A glutamate on one helix of the target, a SiaC family regulatory phosphoprotein domain-containing protein, lay in the midst of the binding site, with other acidic residues and a hydrophobic patch beside it. The binder was a helical minibinder of 68 residues. All structures, and all verdicts on whether a substitution helped, hurt or preserved binding, were computed rather than measured.

Target sequence: MMKPPERLSDSPSVSPSSTTTSDLNLAPTSSSPYVRGDWQMGRLSMAGESYPENAHELFDQVISWVCAYLNETSKPLDVELQLAYLNTSSVRGMIEIFDAIQEASDGGRELTVTWLWDEGNHRSLEMGEEFKEDYTFPFDIRMV

Starting binder sequence: MPELTPQQRKLRLLYLFSEADTDEEVVAELHEFHPGVSKEEIRETLRLFYANLTEKQRRIVAERRARR

Computed backbone of the complex, before any changes:
């Protein structure tokens, strides 16, 4: 159970370093994806490859944003993922994100995940397919 | 495939996409992610996965091992 916030109003939570108090913006690196959490639109976008030395540092930020969004709003969440490669610790991070999404979907929240895979990247396609098999929320797989 | 618990589903996903070189390295890696599950229990769960992999899943594992 999450500790109740100090106020009942729909105010921004403490967020990672971003240009707004509620948005998440992580620039891509050679080993980590671009990440954008758009609070007003209700959209999470991730793109690139993920094999960071410290996956907890990356994925804790994403998971915290998702949980805050889902706890503090009643709005839909649209998730768009174009992940060309995930190491094992990043797969674990994605499972945690999808578990949070599944819990909210079971509670009635409108949620959609779109998994984008580049033509020829069969590993990314297969990963999206295996994720889709384990969850029941809308999960669309699309080639780009 | 036999119905899996939520924890077993997570272990299956991690197993399918693990970058570890040997089965014992996979067990150690999964144990780090799930320290409340003993290595012995993880080994039993992996034997269940091995026995019940779909043709597609067998190809995923085979391609991973061929890359090494």
């Amino acid at each position: 159970m999450m500790k109740p916030p100090e106020r009942l109003s729909d105010s921004p939570s403490v967020s990672p370093s971003s240009t707004t108090t509620s948005d998440l913006n992580l620039a891509p690196t050679s080993s980590s994806p671009y990440v954008r959490g758009d609070w007003q639109m209700g959209r999470l976008s991730m793109a690139g490859e993920s094999y960071p030395e410290n996956a907890h540092e990356l994925f804790d930020q994403v998971i915290s944003w998702v949980c805050a969004y889902l706890n503090e709003t009643s709005k839909p969440l649209d998730v768009e993922l174009q992940l060309a490669y995930l190491n094992t610790s990043s797969v674990r991070g994605m499972i945690e994100i999808f578990d949070a999404i599944q819990e909210a979907s079971d509670g009635g929240r409108e949620l959609t995940v779109t998994w984008l895979w580049d033509e020829g990247n069969h590993r990314s396609l297969e990963m999206g397919e295996e994720f889709k098999e384990d969850y029941t929320f809308p999960f669309d797989i699309r080639m780009v | 495939m036999p119905e899996l618990t939520p924890q077993q589903r997570k272990l299956r996903l991690l197993y399918l996409f693990s970058e570890a070189d040997t089965d014992e390295e996979v067990v150690a890696e999964l144990h780090e992610f799930h320290p409340g599950v003993s290595k012995e229990e993880i080994r039993e769960t992996l034997r269940l996965f091995y026995a019940n992999l779909t043709e597609k899943q067998r190809r995923i594992v085979a391609e991973r091992r061929a890359r090494r």

That glutamate, Glu130, met the binder's first and fourth helices. The first also covered target Val91, Ile95, Met127 and Phe131, while the second lay against target Thr88, Ser89 and Arg92. Each mutant was made from the best design so far, called the template, and compared with it.

The Phe17 to Met mutant's engagement with the target was predicted to fade sharply. Phe17, in the binder's first helix, had rested against target Met127 and Glu130, and with methionine there the binder could not be placed reliably. Methionine is also hydrophobic, so the missing feature may have been the broad, rigid face of the ring.

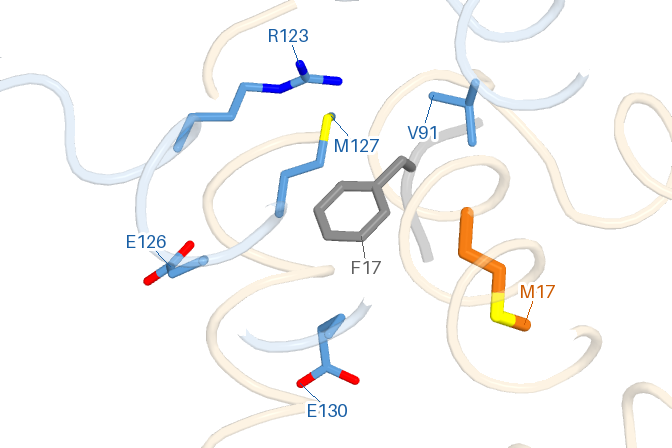
Phe17 to Met, laid onto the template's pose, with the old side chain in gray, the new one in orange and target residues, including Met127 and Glu130, in blue. In every panel, a dashed line is a polar contact in that particular model; the discussion ignores those that don't recur across predictions.

With Ile60 changed to His, modelled binding was poorer. This fourth-helix isoleucine had lain against target Glu126 and Glu130, whereas histidine touched and hydrogen-bonded to target Arg123. Binder Phe33 also lost contact with target Thr88 and Ser89. The new hydrogen bond apparently did not repay the lost packing.

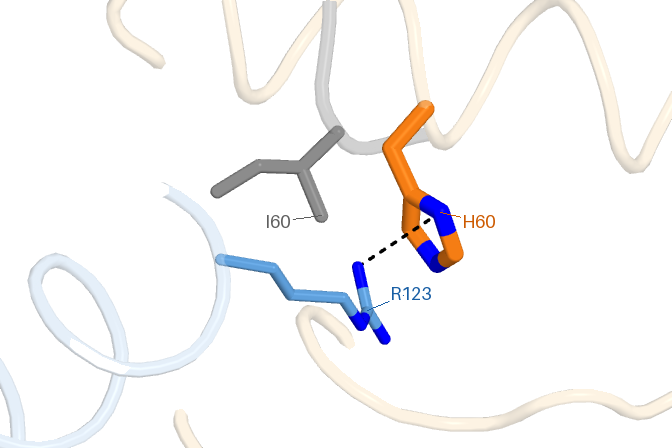
Ile60 to His beside target Arg123, with the template laid onto the mutant's pose.

The predicted outcome of Phe33 to Arg was a loss of binding. From the binder's second helix, the ring had covered target Thr88, Ser89 and Arg92. Arginine kept only the contact with Arg92 and set one positive charge beside another, so both repulsion and reduced coverage may have contributed.

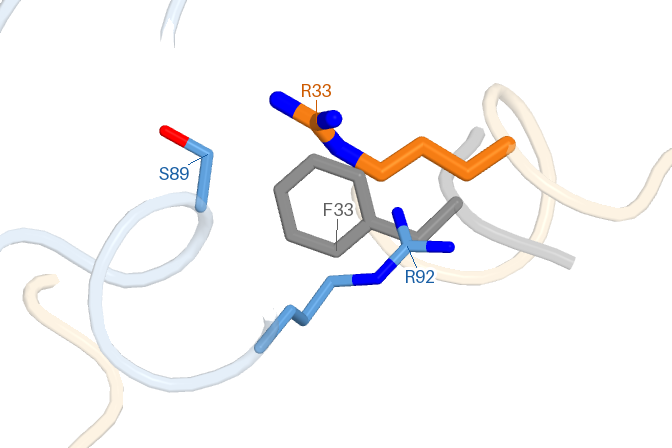
Phe33 to Arg beside target Ser89 and Arg92, with the template laid onto the mutant's pose.

Taken alone, Phe17 to Arg was expected to make the binder hold the target far less tightly than the template did. No dependable model of the complex emerged. Arginine could in principle pair with target Glu130, but its charged tip was probably a poor replacement for a ring lying against target Met127.

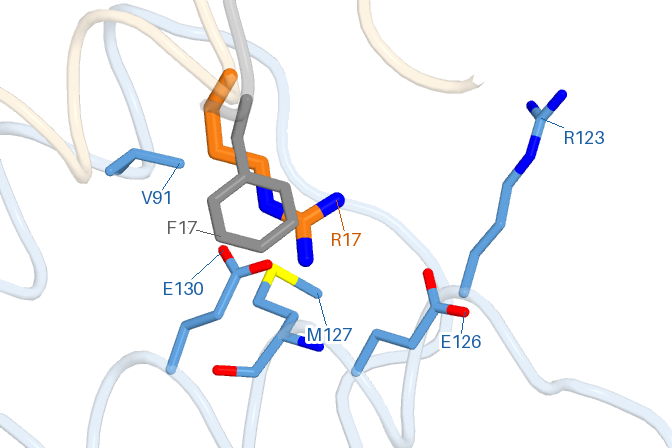
Phe17 to Arg among target Val91, Arg123, Glu126, Met127 and Glu130.

Introducing Phe17 to Gln made computed binding much weaker. The binder's position was again uncertain, leaving no new contacts to interpret. Glutamine is neutral but polar and flexible, and it presumably could not supply the flat nonpolar surface that had met target Met127 and Glu130.

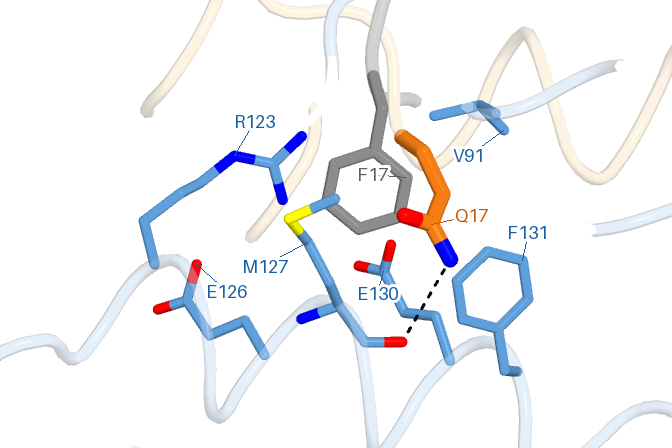
Phe17 to Gln with nearby target residues, including Met127, Glu130 and Phe131.

The Arg64 to Gly mutant's engagement was predicted to strengthen, and it became the template. Arg64, in the binder's fourth helix, had made no lasting contact with the target, and glycine only grazed target Arg123. Removing a positive charge near that arginine may have eased repulsion, although the contacts alone did not explain the gain.

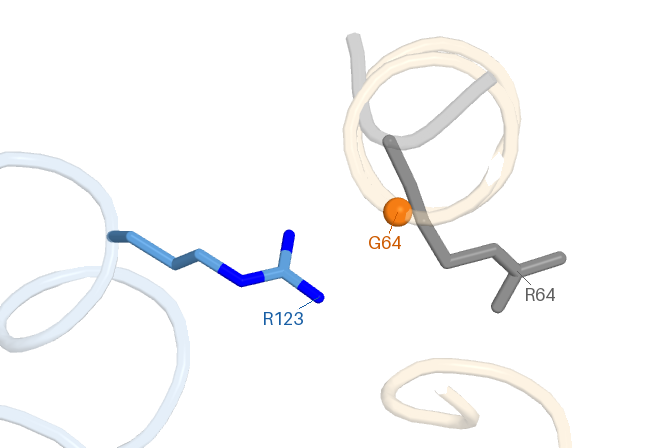
Arg64 to Gly beside target Arg123.

When Phe33 was changed to Gln, predicted binding was far poorer. Glutamine leaned on target Arg92 and hydrogen-bonded to it, but gave up the ring's contacts with target Thr88 and Ser89. Binder Glu19 also stopped packing against target Tyr85. As with arginine at this position, thinner coverage of this part of the site was a plausible cause.

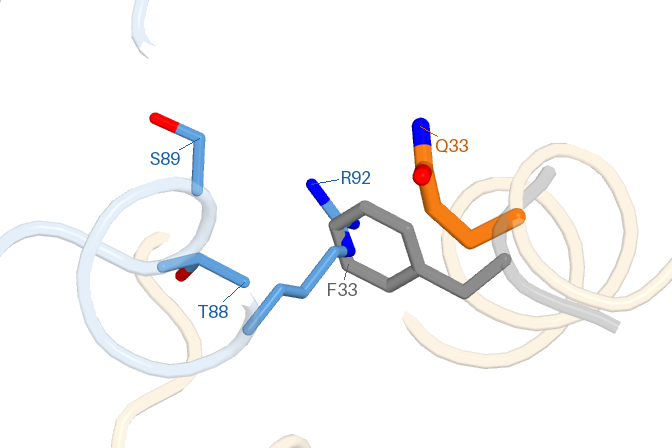
Phe33 to Gln beside target Thr88, Ser89 and Arg92.

For Arg59 to Tyr, the computed outcome was a large loss. In the template this fourth-helix arginine only brushed target Glu126, and tyrosine found no stable partner. The binder shifted, and its Arg12 and Lys56 lost their salt bridges to target Glu130. The positive charge may have helped to align the binder over the acidic patch despite making little direct contact.

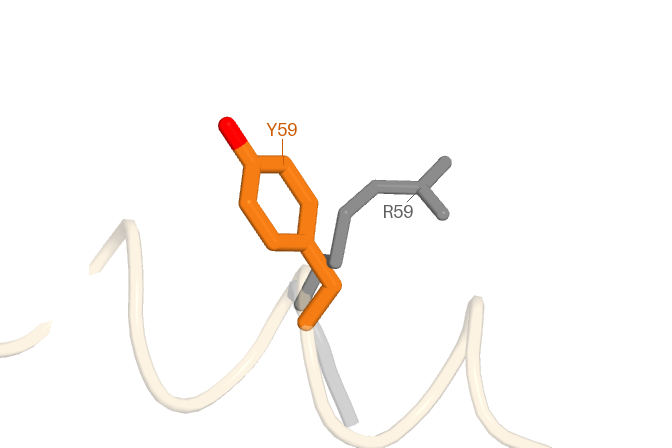
Arg59 to Tyr, with the template laid onto the mutant's pose and no target residue near enough to be drawn.

Taken together, Arg12 to Asn and Ser18 to Tyr gave a mutant expected to bind far less tightly than the template. Arg12, in the binder's first helix, had formed salt bridges with target Glu130 and Asp134, while Ser18, in the following loop, had just reached target Thr88. The mutant had no convincing placement. Either the lost charge pairing or crowding by tyrosine could have been responsible.

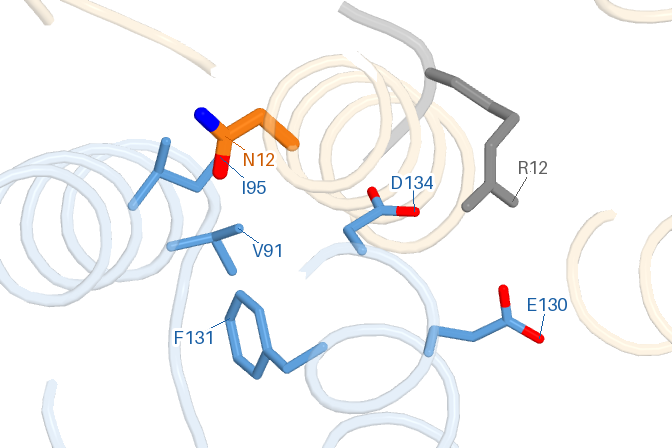
Arg12 to Asn, laid onto the template's pose, near target residues including Glu130 and Asp134.

Adding Gln57 to Lys and Glu63 to Arg, both in the binder's fourth helix, made predicted binding much weaker. Lys57 replaced a hydrogen bond to target Glu130 with a salt bridge, and Arg63 turned a like-charge encounter with target Glu126 into another. Binder Arg9 also gained contact with target Asp134. These contacts looked favorable and did not explain the result, which could not be assigned to either substitution.

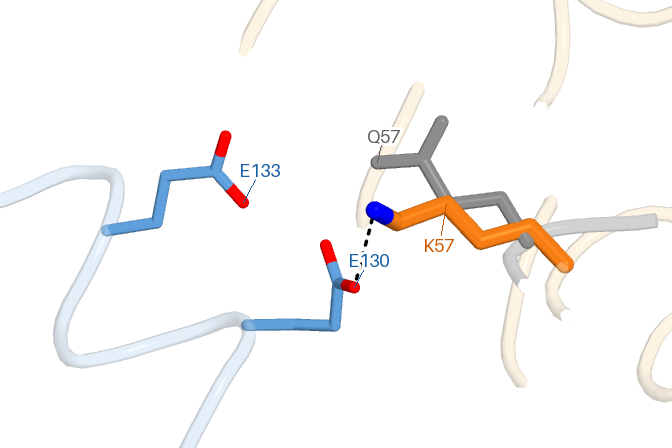
Gln57 to Lys beside target Glu130 and Glu133.

The Lys10 to Glu mutant's modelled engagement fell steeply. Lys10, in the binder's first helix, had lain along target Ile95 and formed a salt bridge with target Asp99. No trustworthy arrangement was found for the mutant, probably because the reversal put a negative charge opposite that aspartate.

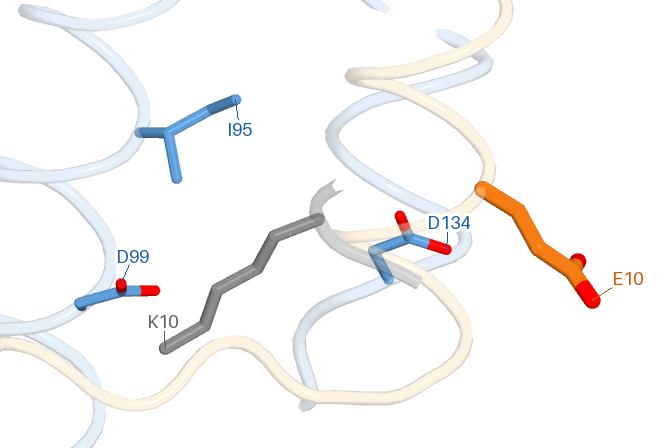
Lys10 to Glu, laid onto the template's pose, near target Ile95, Asp99 and Asp134.

With His34 changed to Tyr, predicted binding was better, and this mutant became the template, carrying Gly64 with it. The histidine, in the loop after the binder's second helix, had made no consistent contact, whereas tyrosine rested against target Arg92. Aromatic rings pack well against arginine side chains, and the longer reach of tyrosine may have made that possible here.

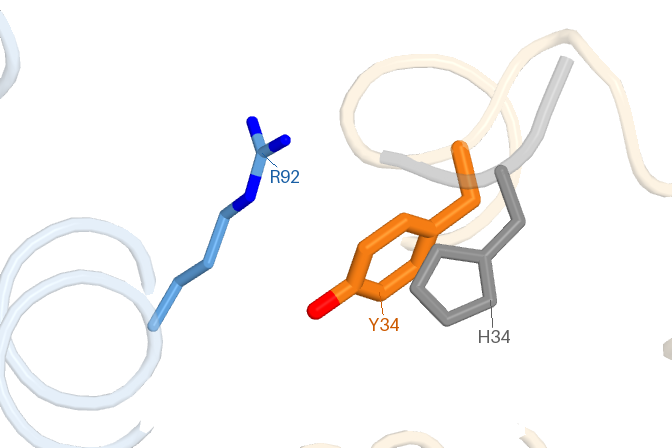
His34 to Tyr beside target Arg92.

The outcome of Gln57 to Glu was a large loss of computed binding. Binder Gln57 had touched target Glu130 and hydrogen-bonded to it, and the mutant could not be positioned with confidence. Glutamate has nearly the same shape as glutamine but lacks its hydrogen-bond donor, so an attraction probably became a repulsion.

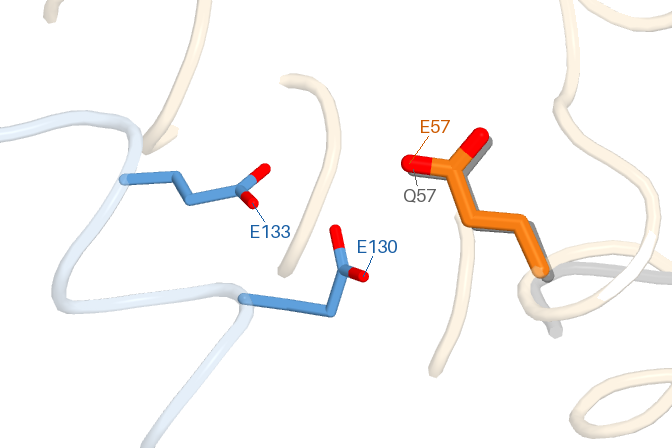
Gln57 to Glu, laid onto the template's pose, near target Glu130 and Glu133.

On its own, Leu13 to Tyr was expected to loosen binding relative to the template. The leucine, in the binder's first helix, had nestled among target Ile95, Glu130, Phe131 and Asp134. Tyrosine lost Glu130 but reached target Tyr135 and hydrogen-bonded to Asp134. Elsewhere, binder Arg9 gained a salt bridge to Asp134, and binder Phe33 lost a backbone hydrogen bond with target Arg92. The larger side chain may have disturbed the fit more than its new contacts helped.

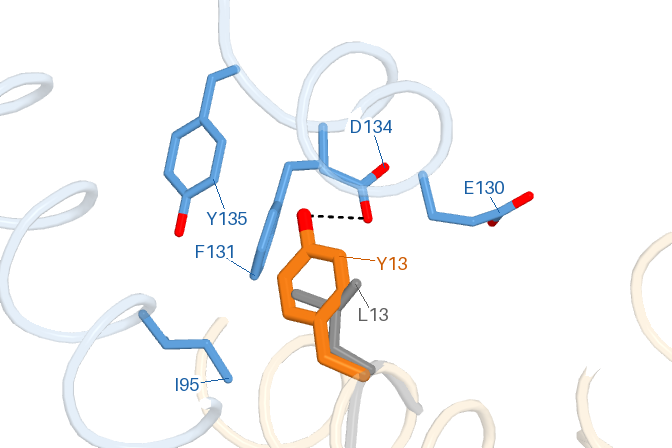
Leu13 to Tyr among target Ile95, Glu130, Phe131, Asp134 and Tyr135.

Introducing Arg9 to Gly and Glu29 to Asp left predicted binding about the same, and the template was kept. Position 9, in the binder's first helix, skimmed target Asp134 before and after. In the second helix, the shorter Asp29 lost the hydrogen bond and packing that glutamate had made with target Thr88. Binder Tyr34 came away from target Arg92, while binder Arg12 gained a hydrogen bond to the backbone of target Glu130, so losses and gains may have balanced.

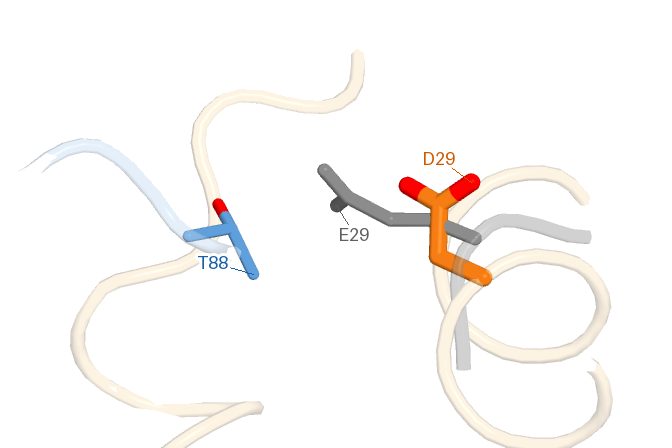
Glu29 to Asp beside target Thr88.

In the mutant combining Phe17 to Ile with Lys56 to Met, engagement was predicted to drop sharply. Binder Phe17 had lain against target Arg123, Glu126, Met127 and Glu130. Lys56, in the binder's fourth helix, had touched Glu126 and formed a salt bridge with target Glu129. With both ring and charge gone there was no reliable complex, and this mutant could not separate their effects.

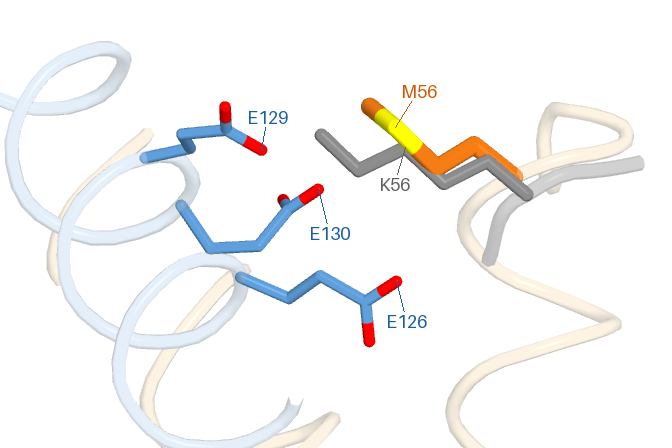
Lys56 to Met, laid onto the template's pose, near target Glu126, Glu129 and Glu130.

When Ile60 was changed to Phe, modelled binding was far poorer. The isoleucine had fitted against target Glu126 and Glu130 and shared a backbone hydrogen bond with target Arg123, whereas the mutant's placement was uncertain. Since histidine had also lost ground here, the space seemed better suited to a compact aliphatic side chain than to a ring.

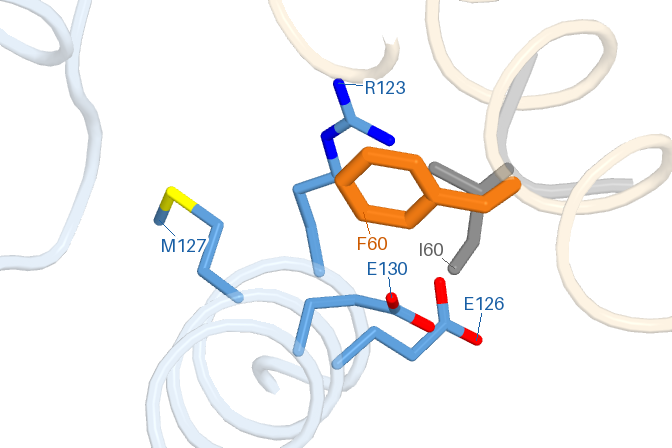
Ile60 to Phe among target Arg123, Glu126, Met127 and Glu130.

The predicted outcome of Phe33 to Gln together with Tyr50 to Asp was an improvement, and both entered the template. Gln33 kept the contacts with target Ser89 and Arg92, including the backbone hydrogen bond, but let go of target Thr88. Position 50, in the binder's third helix, had no regular target contact in either form. Binder Leu13 lost touch with target Asp134, and binder Leu14 with target Ile95.

These contacts did not account for the gain. Phe33 to Gln had been strongly unfavorable on the earlier template, which had His34 and Tyr50, so the difference could have come from Asp50, the neighboring Tyr34 or the combination.

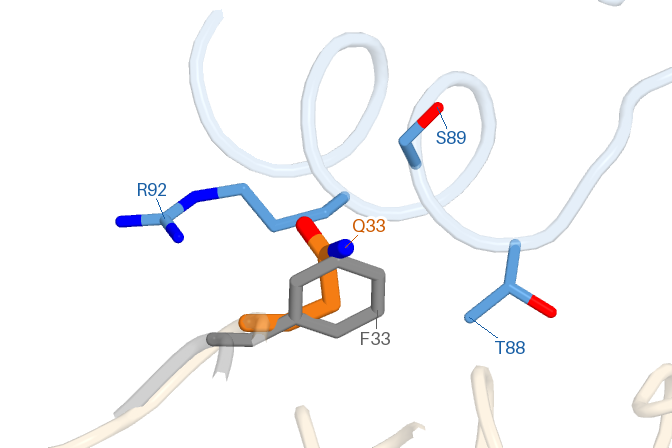
Phe33 to Gln with target Thr88, Ser89 and Arg92.

Taken alone, Phe17 to Ile gave a mutant expected to bind far less tightly than the template. Phe17 had shared a backbone hydrogen bond with target Arg123 and spread across Arg123, Glu126, Met127 and Glu130. With isoleucine, no credible bound arrangement was found. As with methionine, hydrophobicity alone seemed insufficient, and this substitution may have been enough to explain the earlier loss alongside Lys56 to Met.

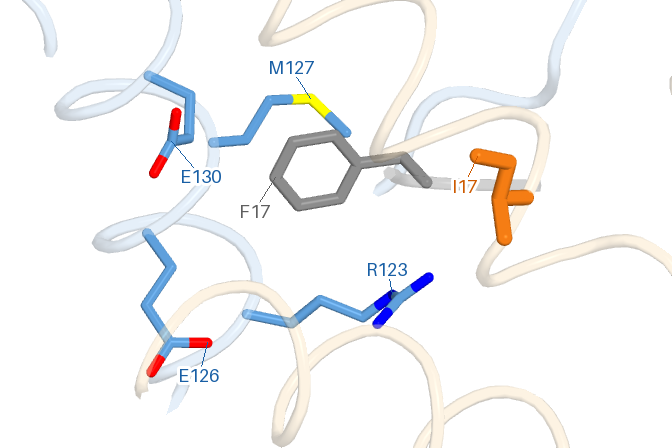
Phe17 to Ile, laid onto the template's pose, near target Arg123, Glu126, Met127 and Glu130.

The best design of the series carried Arg64 to Gly, His34 to Tyr, Phe33 to Gln and Tyr50 to Asp. Its predicted binding was far better than that of the starting binder, and its interface was modelled with confidence.

Final binder sequence: MPELTPQQRKLRLLYLFSEADTDEEVVAELHEQYPGVSKEEIRETLRLFDANLTEKQRRIVAEGRARR

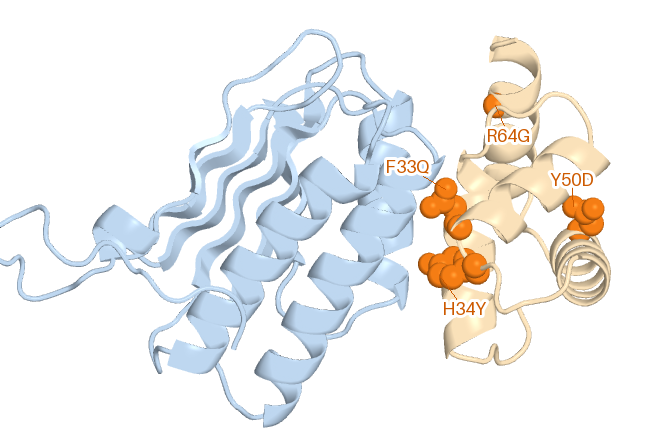
The whole final complex, with the target in pale blue, the binder in pale orange and the side chains that differ from the start as orange spheres.

Against this target, the predictions favored a closely fitted nonpolar center. Phenylalanine at binder position 17, over target Met127 and Glu130, was the clearest preference, since Met, Ile, Gln and Arg all fared far worse. Leu13 and Ile60 were preferred to the rings tried in their place, and Leu14 and Leu16 completed the packing but were never varied.

Around that center, the predictions favored positive charges or hydrogen-bond donors facing the target's acids: binder Lys10 at Asp99, Gln57 at Glu130 and Arg59 at Glu126. Binder Arg12 and Lys56 fitted the same pattern, though each was changed only in a pair. Glutamate at position 10 or 57 was strongly disfavored, yet adding positive charge at 57 and 63 together was also costly, so extra salt bridges were no guarantee of better predicted binding.

Near the target's own arginines, the predictions favored Tyr34 against Arg92, and glycine over arginine at position 64 beside Arg123. Position 33 disfavored arginine and accepted glutamine only in the design that also carried Tyr34 and Asp50. The changes to avoid were those that removed the ring at 17, put rings at 13 or 60, or brought new like charges face to face across the interface.